The surface this binder covered was largely hydrophobic: two helical stretches of the target and a neighboring loop, with tyrosines and a lysine offering polar partners. It belonged to a nuclear transport factor 2 family protein from Pseudomonadota. Nothing was measured in a lab; every structure and every effect on binding was computed.

Target sequence: MLTTIQSHSSTPAGLHPAVAPSLAKWHAMIDSQDLGGLGAITHPDVVFRSPIAFSPYHTAAALELALTTVLQVFEDFTYHRQLASDDGLSVVLEFSARVGDKNLKGIDFIRFDKAGKIVDFEVMVRPLSGLQALGAEMGARIGQPLSAYKAKLAQSPMD

Starting 64-residue minibinder: SRRIIYRVEGVEYTEDDIDIMQFFLDLFEGATGGDPETLAKYPPEFLRELEEFARIVEEARRRR

This is the structural model for those sequences.
Amino acid sequence: MLTTIQSHSSTPAGLHPAVAPSLAKWHAMIDSQDLGGLGAITHPDVVFRSPIAFSPYHTAAALELALTTVLQVFEDFTYHRQLASDDGLSVVLEFSARVGDKNLKGIDFIRFDKAGKIVDFEVMVRPLSGLQALGAEMGARIGQPLSAYKAKLAQSPMD
Amino acid sequence: SRRIIYRVEGVEYTEDDIDIMQFFLDLFEGATGGDPETLAKYPPEFLRELEEFARIVEEARRRR
């Protein structure tokens, strides 16, 4: 079920100086399939925009959960074109992947703040059949993450 | 930063908790489309946990 994810390590031209190191860490985490450093490059109030549901999520926990789950789903993950916005704070990272026997393409559309923290993470996927396969496989794997989250609720901070 | 706290059936939830519960509900809906035959393949306790999340989210949003 698990597969090796590969990313193209090229950095697009024109990145804000604080963004380049964060993007490099992102690629390193994807290459290693270890998101342990995600918190260090993510703003706690990050907005995550899923390809499956229209309404965004306003928590780093949702982004981390989505990303850790999708790493188990995608096979042959590869980055292709990478673009930066004029202000160097947004990037578009085009990817391809496979879910079962379905090929798909998508983008990670990521905005950083001037401290290099991710503040908006949007994923778009095509075609419809690839997106449907992604949804099905993500849903098939929510049992363990749901159990872990319920255990975390039992340990809620006493603020 | 300020947290919004929701109280549902005597238990307190943060706005982050509501977002996470909604994320699980959205994934499940995306995976099943609400199709009864597909739903029947899931363990009953799993379905009960998601139904509980749905009640909590609905109640929290009704009280906002």

The binder's first helix supplied most of the interface, while its third helix lay against the target from Ile142 to Lys150. Each variant was made from the best design so far, called the baseline.

## Positions 20 and 46

With alanine in place of Ile20 and tyrosine in place of Phe46, predicted affinity went down. In the first helix, Ile20 had touched the target's Thr59, Ala61, Ala62 and Tyr149, whereas alanine reached only Tyr149. In the third, tyrosine kept the target's Gly143 but lost Ile142. Either loss of hydrophobic contact could have been responsible.

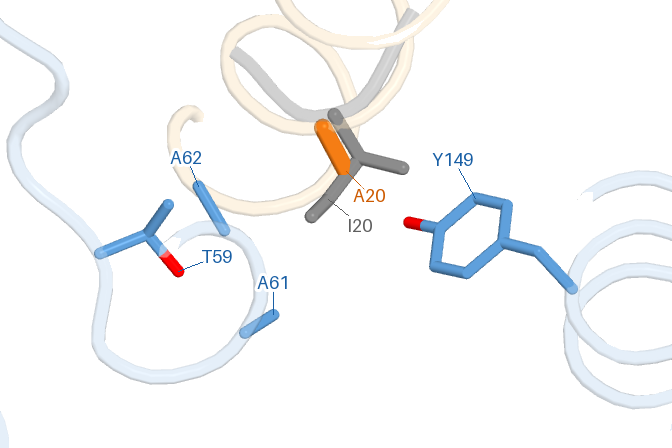
Alanine (orange) in place of Ile20 (gray), with target Thr59, Ala61, Ala62 and Tyr149 in blue. The close-ups each come from a single predicted structure, whose polar contacts are dashed; some don't hold up in repeat predictions, and the text doesn't count them.

## Position 4

With proline in place of Ile4, modeled binding stayed level. Neither residue made lasting contact with the target from this loop. The binder's Arg3 gained a hydrogen bond to the backbone of target Pro44, to no evident benefit, and the baseline stood.

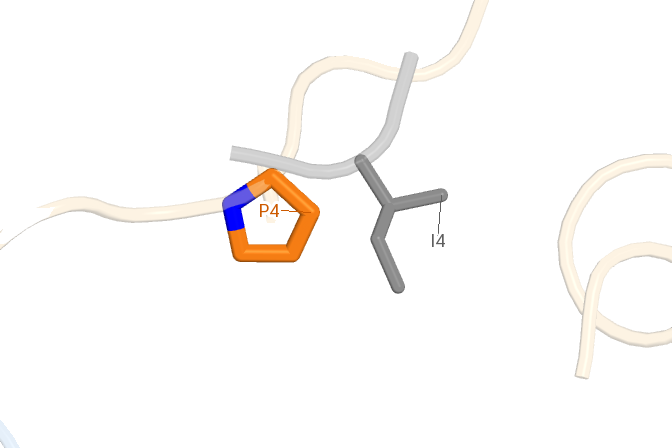
Proline in place of Ile4, with no target residue close enough to draw.

## Positions 5 and 49

The variant with leucine in place of Ile5 and aspartate in place of Glu49 was predicted to gain affinity. Position 5, on a strand, had no stable target contact either way. In the third helix, the shorter aspartate stayed against the target's Leu146 and Lys150 and added a salt bridge to that lysine, while the binder's Phe46 also reached Leu146. The charge pairing was a plausible cause, though the edits came together. Both entered the baseline.

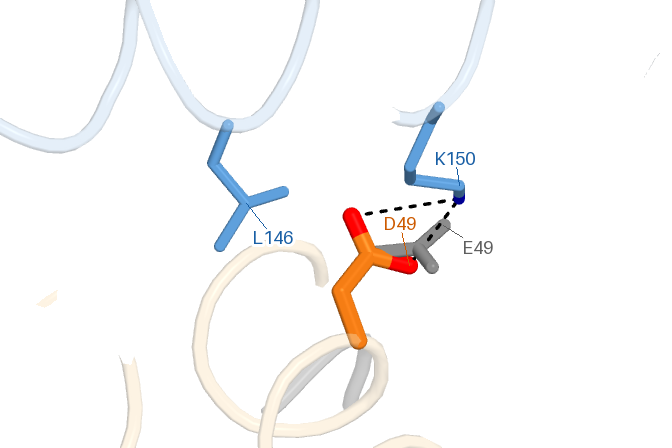
Aspartate in place of Glu49, with target Leu146 and Lys150.

## Positions 1 and 22

The modeled complex suggested that tyrosine in place of Ser1 and aspartate in place of Gln22 loosened binding. The binder's first residue lost its contact with target Pro44, while position 22 still leaned on target Tyr57. Adding an acid to an already acidic helix may have hurt, but the contacts gave no clear answer.

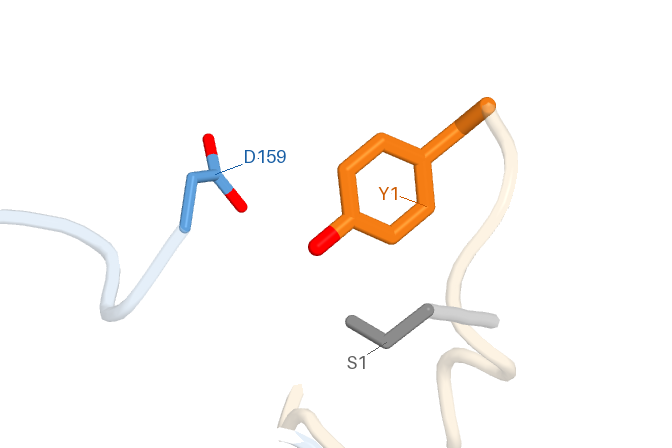
Tyrosine in place of Ser1, with the old binder laid onto the new pose and target Asp159 drawn.

## Positions 19 and 20

Tyrosine in place of Asp19, together with valine in place of Ile20, was a predicted improvement. Aspartate had hydrogen-bonded to the backbone of target His58; tyrosine gave that up and lay along the target's Tyr57, His58 and Thr59. Valine kept the target's Ala61 and Tyr149 but released Leu65 and Ala62, the latter picked up by the binder's Phe23. A broad ring on the loop and a smaller neighbor may have seated the helix better. Both edits were carried forward.

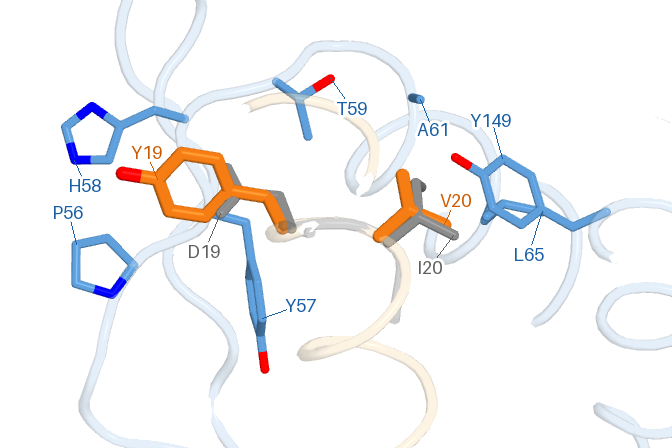
Tyrosine in place of Asp19 and valine in place of Ile20, with target residues including Tyr57, His58, Thr59, Ala61 and Tyr149.

## Positions 22 and 23

Valine in place of Gln22 and methionine in place of Phe23 weakened computed affinity. Valine still met target Tyr57, and methionine kept the ring's target partners: Phe48, Tyr57, Ala62, Leu65 and Ala66. The contacts did not explain the drop, though valine's lower helix preference or methionine's flexibility might.

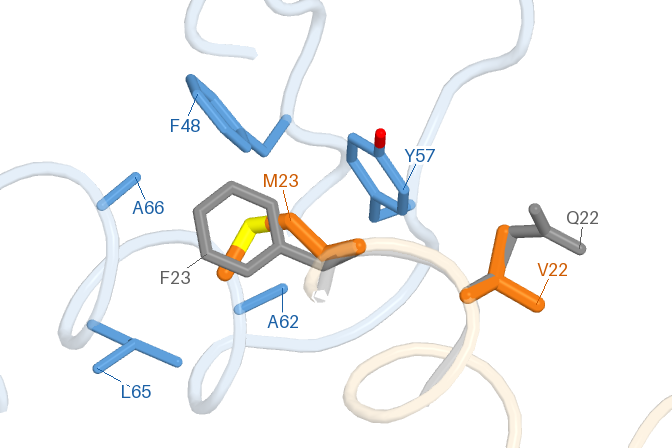
Valine in place of Gln22 and methionine in place of Phe23, with target Phe48, Tyr57, Ala62, Leu65 and Ala66.

## Position 24

With methionine in place of Phe24, predicted affinity held steady. This first-helix position kept the target's Leu146 and Tyr149 but lost Leu65, Ile142 and Pro145. New contacts may have compensated, including one between the binder's Phe28 and target Ile142. The baseline kept phenylalanine.

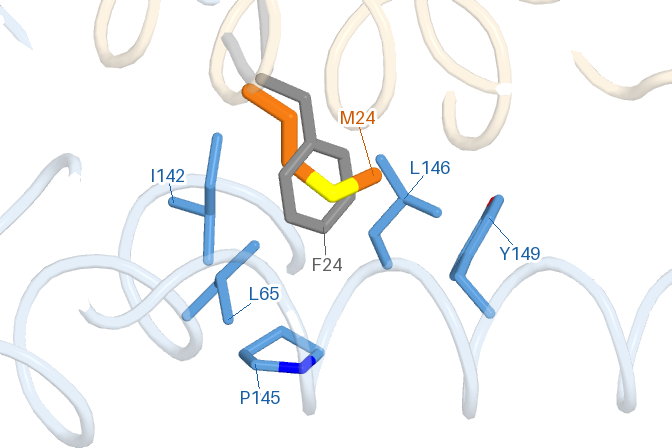
Methionine in place of Phe24, with target Leu65, Ile142, Pro145, Leu146 and Tyr149.

## Position 27

Once isoleucine stood in place of Leu27, modeled binding rose. Both side chains reached from the first helix to the target's Met138 and Ile142, so no new partner accounted for the gain. Isoleucine is the same size but branches closer to the backbone, which perhaps fitted this hydrophobic patch better. It joined the baseline.

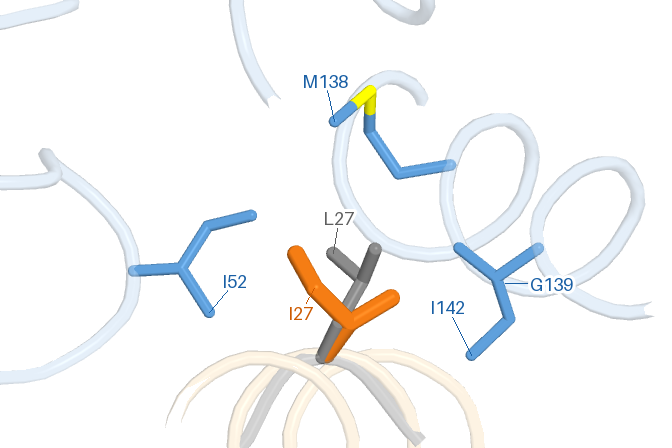
Isoleucine in place of Leu27, with target Ile52, Met138, Gly139 and Ile142.

## Positions 20 and 42

The variant with phenylalanine in place of Val20 and leucine in place of Tyr42 was predicted to lose a great deal of affinity. The ring added the target's Ala62 and Leu65 to valine's Ala61 and Tyr149. In a binder loop, Tyr42 had grazed target Gly139 and Ala140, while leucine held no contact. Crowding at position 20 was one possible cause, and loss of the loop tyrosine another.

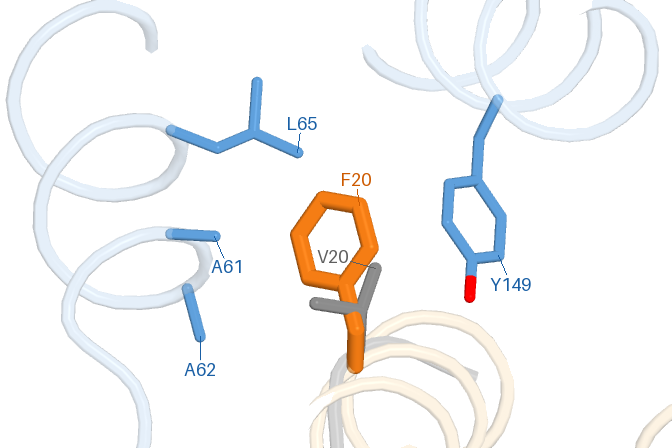
Phenylalanine in place of Val20, with target Ala61, Ala62, Leu65 and Tyr149.

## Positions 3 and 23

The modeled complex suggested that lysine in place of Arg3 and tyrosine in place of Phe23 left binding about the same. Lysine lost arginine's hydrogen bond to the backbone of target Asp159. Tyrosine kept all of phenylalanine's target partners except Ala62, so the site seemed to tolerate a hydroxyl. Neither edit was kept.

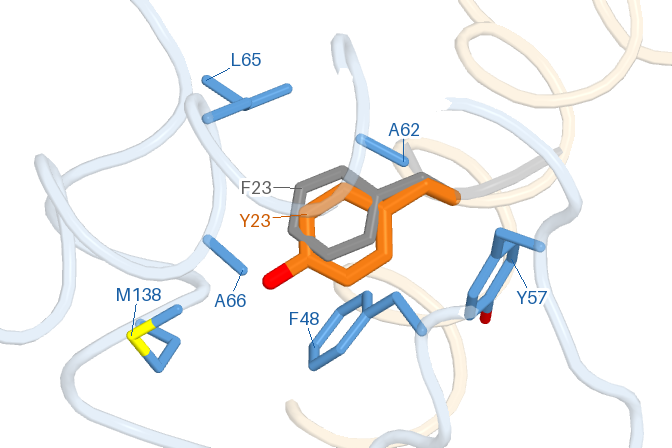
Tyrosine in place of Phe23, with target Phe48, Tyr57, Ala62, Leu65, Ala66 and Met138.

## Positions 19 and 49

Aspartate in place of Tyr19 and glutamate in place of Asp49, both returns to the starting residue, were a predicted setback. Aspartate recovered its backbone hydrogen bond to target His58, and glutamate held the salt bridge to target Lys150. Since that bridge survived, the missing tyrosine ring seemed the likelier cause.

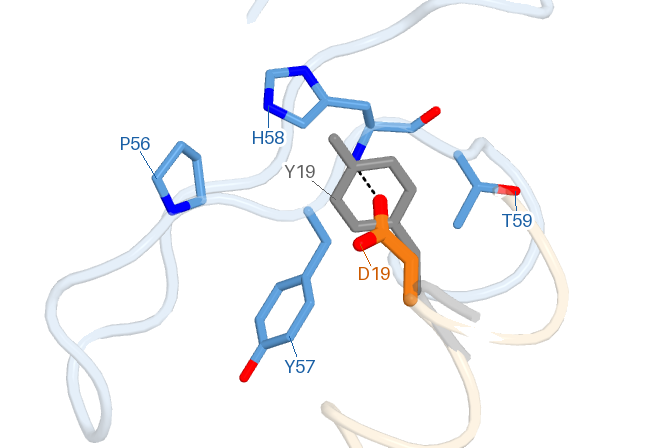
Aspartate in place of Tyr19, with target Pro56, Tyr57, His58 and Thr59.

## Positions 19 and 24

Histidine in place of Tyr19 and methionine in place of Phe24 weakened expected affinity. Histidine touched the same target loop residues and added a hydrogen bond to the backbone of His58, while methionine lost the target's Ile142 and Pro145. Methionine alone had been neutral on an earlier baseline, which pointed toward the smaller, more polar ring at position 19.

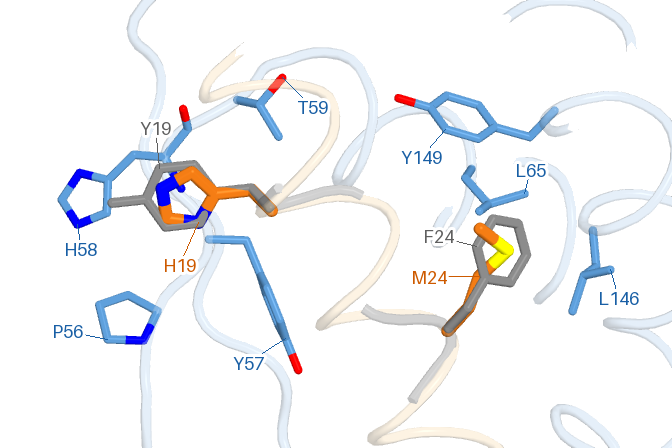
Histidine in place of Tyr19 and methionine in place of Phe24, with target residues including Tyr57, His58, Leu146 and Tyr149.

## Positions 3 and 26

With lysine in place of Arg3 and valine in place of Asp26, predicted affinity went down sharply. Lysine again lost the bond to target Asp159, a loss tolerated earlier. In the first helix, Asp26 had touched target Ala53 and hydrogen-bonded to target Tyr57; valine only rested against Tyr57. The binder's Tyr19 also lost that tyrosine, and its Phe23 lost target Phe48, suggesting that the aspartate helped position the helix.

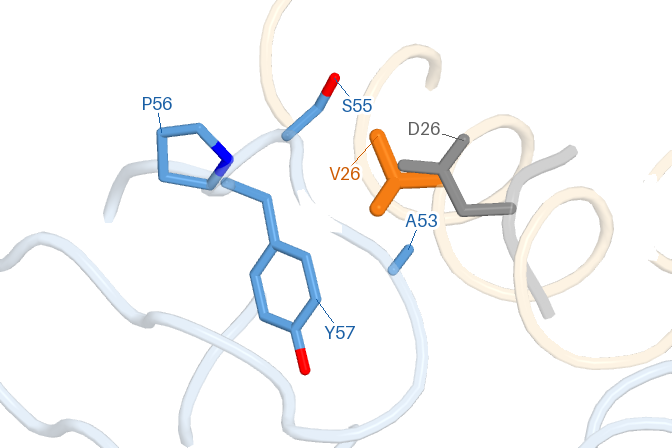
Valine in place of Asp26, with target Ala53, Ser55, Pro56 and Tyr57.

## Positions 20 and 53

Once isoleucine stood in place of both Val20 and Phe53, modeled binding fell. At position 20, the extra carbon found no target partners beyond Ala61 and Tyr149. In the third helix, Phe53 had rested on target Leu146, which isoleucine only brushed. Added bulk at one site or reduced reach at the other could have been the cause.

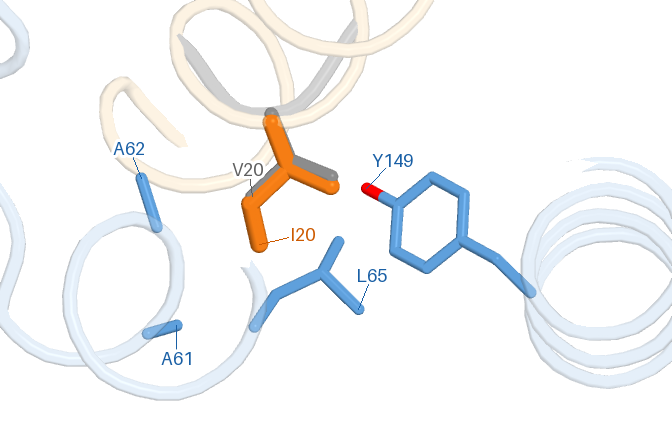
Isoleucine in place of Val20, with target Ala61, Ala62, Leu65 and Tyr149.

## Positions 17 and 53

The variant with glutamate in place of Asp17 and methionine in place of Phe53 was expected to lose affinity by a wide margin. Asp17, in the first helix, had hydrogen-bonded to target Tyr149, which the longer glutamate hardly contacted. Methionine kept target Leu146 and added Tyr149. The hydrogen bond may have needed aspartate's exact length, although losing the ring at position 53 could also have mattered.

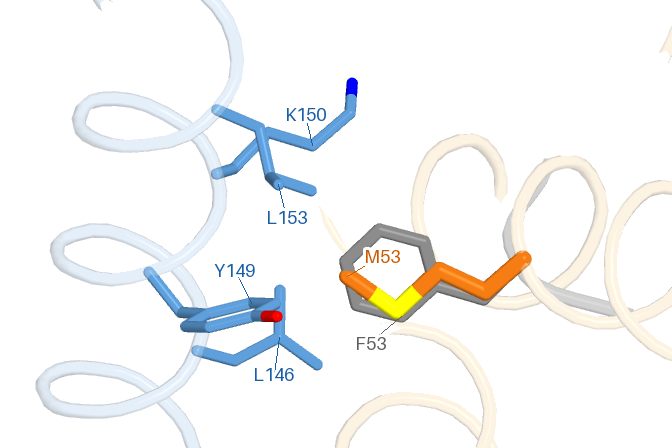
Methionine in place of Phe53, with target Leu146, Tyr149, Lys150 and Leu153.

## Positions 19 and 20 again

The modeled complex suggested that asparagine in place of Tyr19 and phenylalanine in place of Val20 loosened binding. Asparagine gained the backbone hydrogen bond to target His58, and phenylalanine added target Ala62 and Leu65. As in the earlier Phe20 variant, however, the binder's Asp16 lost its hydrogen bond to target Thr59, hinting that the bulky ring nudged the helix aside.

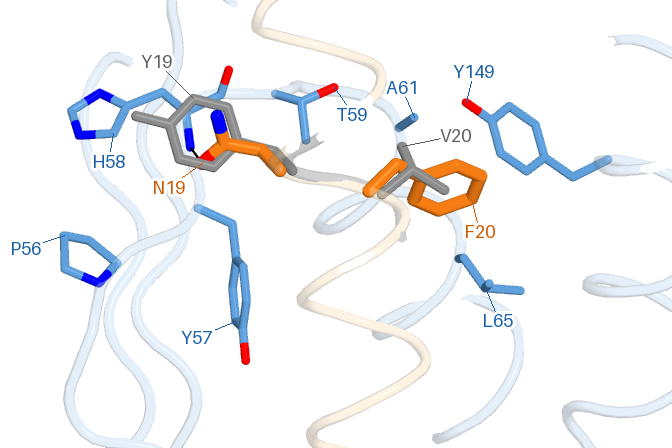
Asparagine in place of Tyr19 and phenylalanine in place of Val20, with target residues including His58, Thr59, Ala61, Leu65 and Tyr149.

## Position 27 again

Phenylalanine in place of Ile27 was predicted to be a major setback. The ring kept target Met138 but traded target Ile142 for target Ile52. As the only edit, it carried the blame, probably because it was too large to sit where isoleucine had.

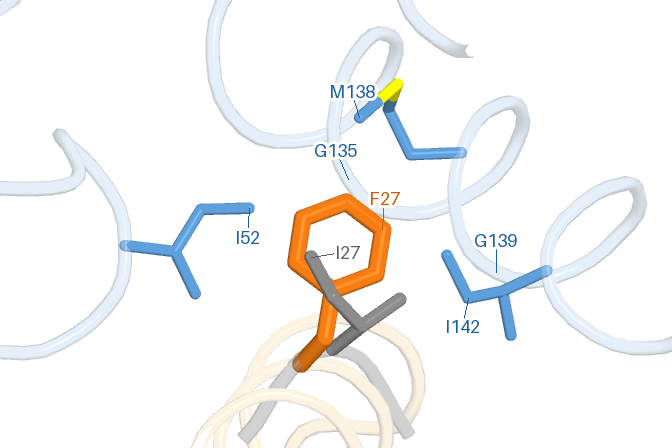
Phenylalanine in place of Ile27, with target Ile52, Gly135, Met138, Gly139 and Ile142.

## Positions 8 and 27

Isoleucine in place of Val8 and tyrosine in place of Ile27 greatly weakened computed affinity. Position 8, on a strand, made no lasting target contact before or after. Tyrosine, like phenylalanine, left the target's Ile142 for its Ile52, and it added a hydrogen bond to target Ser50. That bond apparently could not make up for a poorly fitting ring.

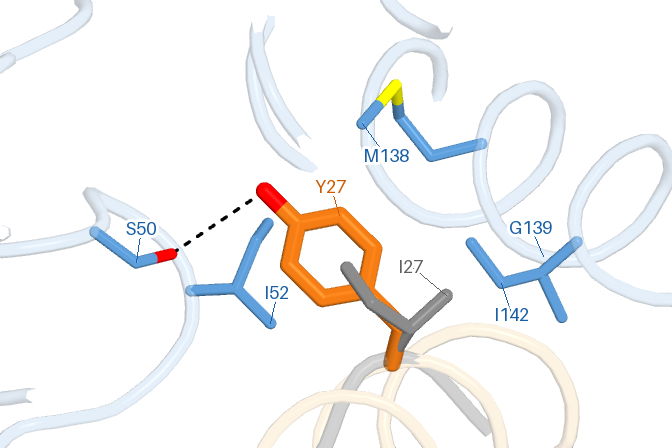
Tyrosine in place of Ile27, with target Ser50, Ile52, Met138, Gly139 and Ile142.

## Positions 23 and 49

With leucine in place of Phe23 and glutamate in place of Asp49, predicted affinity held steady. Leucine kept the target's Tyr57, Ala62 and Leu65 but lost Phe48 and Ala66. Glutamate still touched target Leu146 and Lys150, without the salt bridge. The contacts did not explain why these losses cost so little, and the result argued against treating that bridge as essential. The baseline stood.

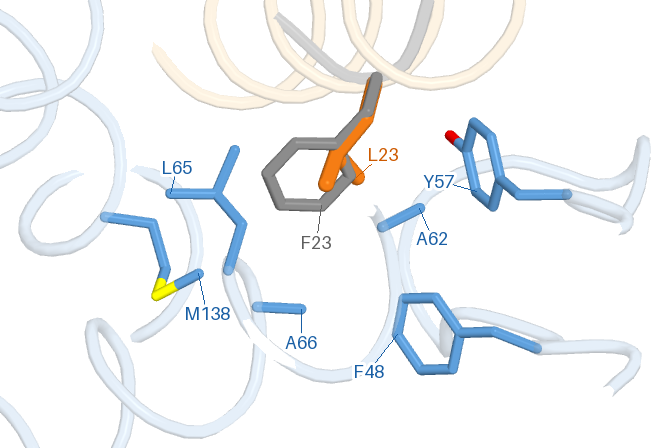
Leucine in place of Phe23, with target Phe48, Tyr57, Ala62, Leu65, Ala66 and Met138.

## What the predictions favored

The best design overall: SRRILYRVEGVEYTEDDIYVMQFFLDIFEGATGGDPETLAKYPPEFLRDLEEFARIVEEARRRR

It carried leucine in place of Ile5, tyrosine in place of Asp19, valine in place of Ile20, isoleucine in place of Leu27 and aspartate in place of Glu49. It was predicted to bind far better than the starting design, and its interface was modeled with confidence.

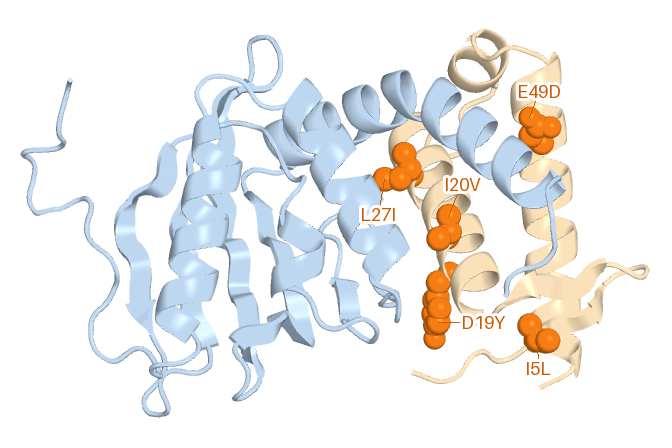
The whole final complex, with the target pale blue, the binder pale orange and side chains that differ from the start as orange spheres.

The predictions favored a first helix with a closely fitted hydrophobic face: tyrosine at position 19 along the target's loop, compact valine at 20, and isoleucine at 27 against target Met138 and Ile142. The binder's Phe23 and Phe24 made broad contacts but allowed some latitude, since variants with tyrosine or leucine at 23, or methionine alone at 24, held level. Short acids at 17 and 26 flanked this face, hydrogen-bonding to the target's Tyr149 and Tyr57, respectively.

On the third helix, the favored design covered target Leu146 with Phe46, Leu50 and Phe53, and paired the binder's Asp49 and Glu52 with target Lys150.

The clearest thing to avoid was an aromatic ring at binder position 27. On the less certain evidence of paired edits, the predictions also disfavored alanine or phenylalanine at 20, replacing Asp17, Asp26 or Phe53, and trading Tyr19 for a smaller polar residue, even one that gained a hydrogen bond.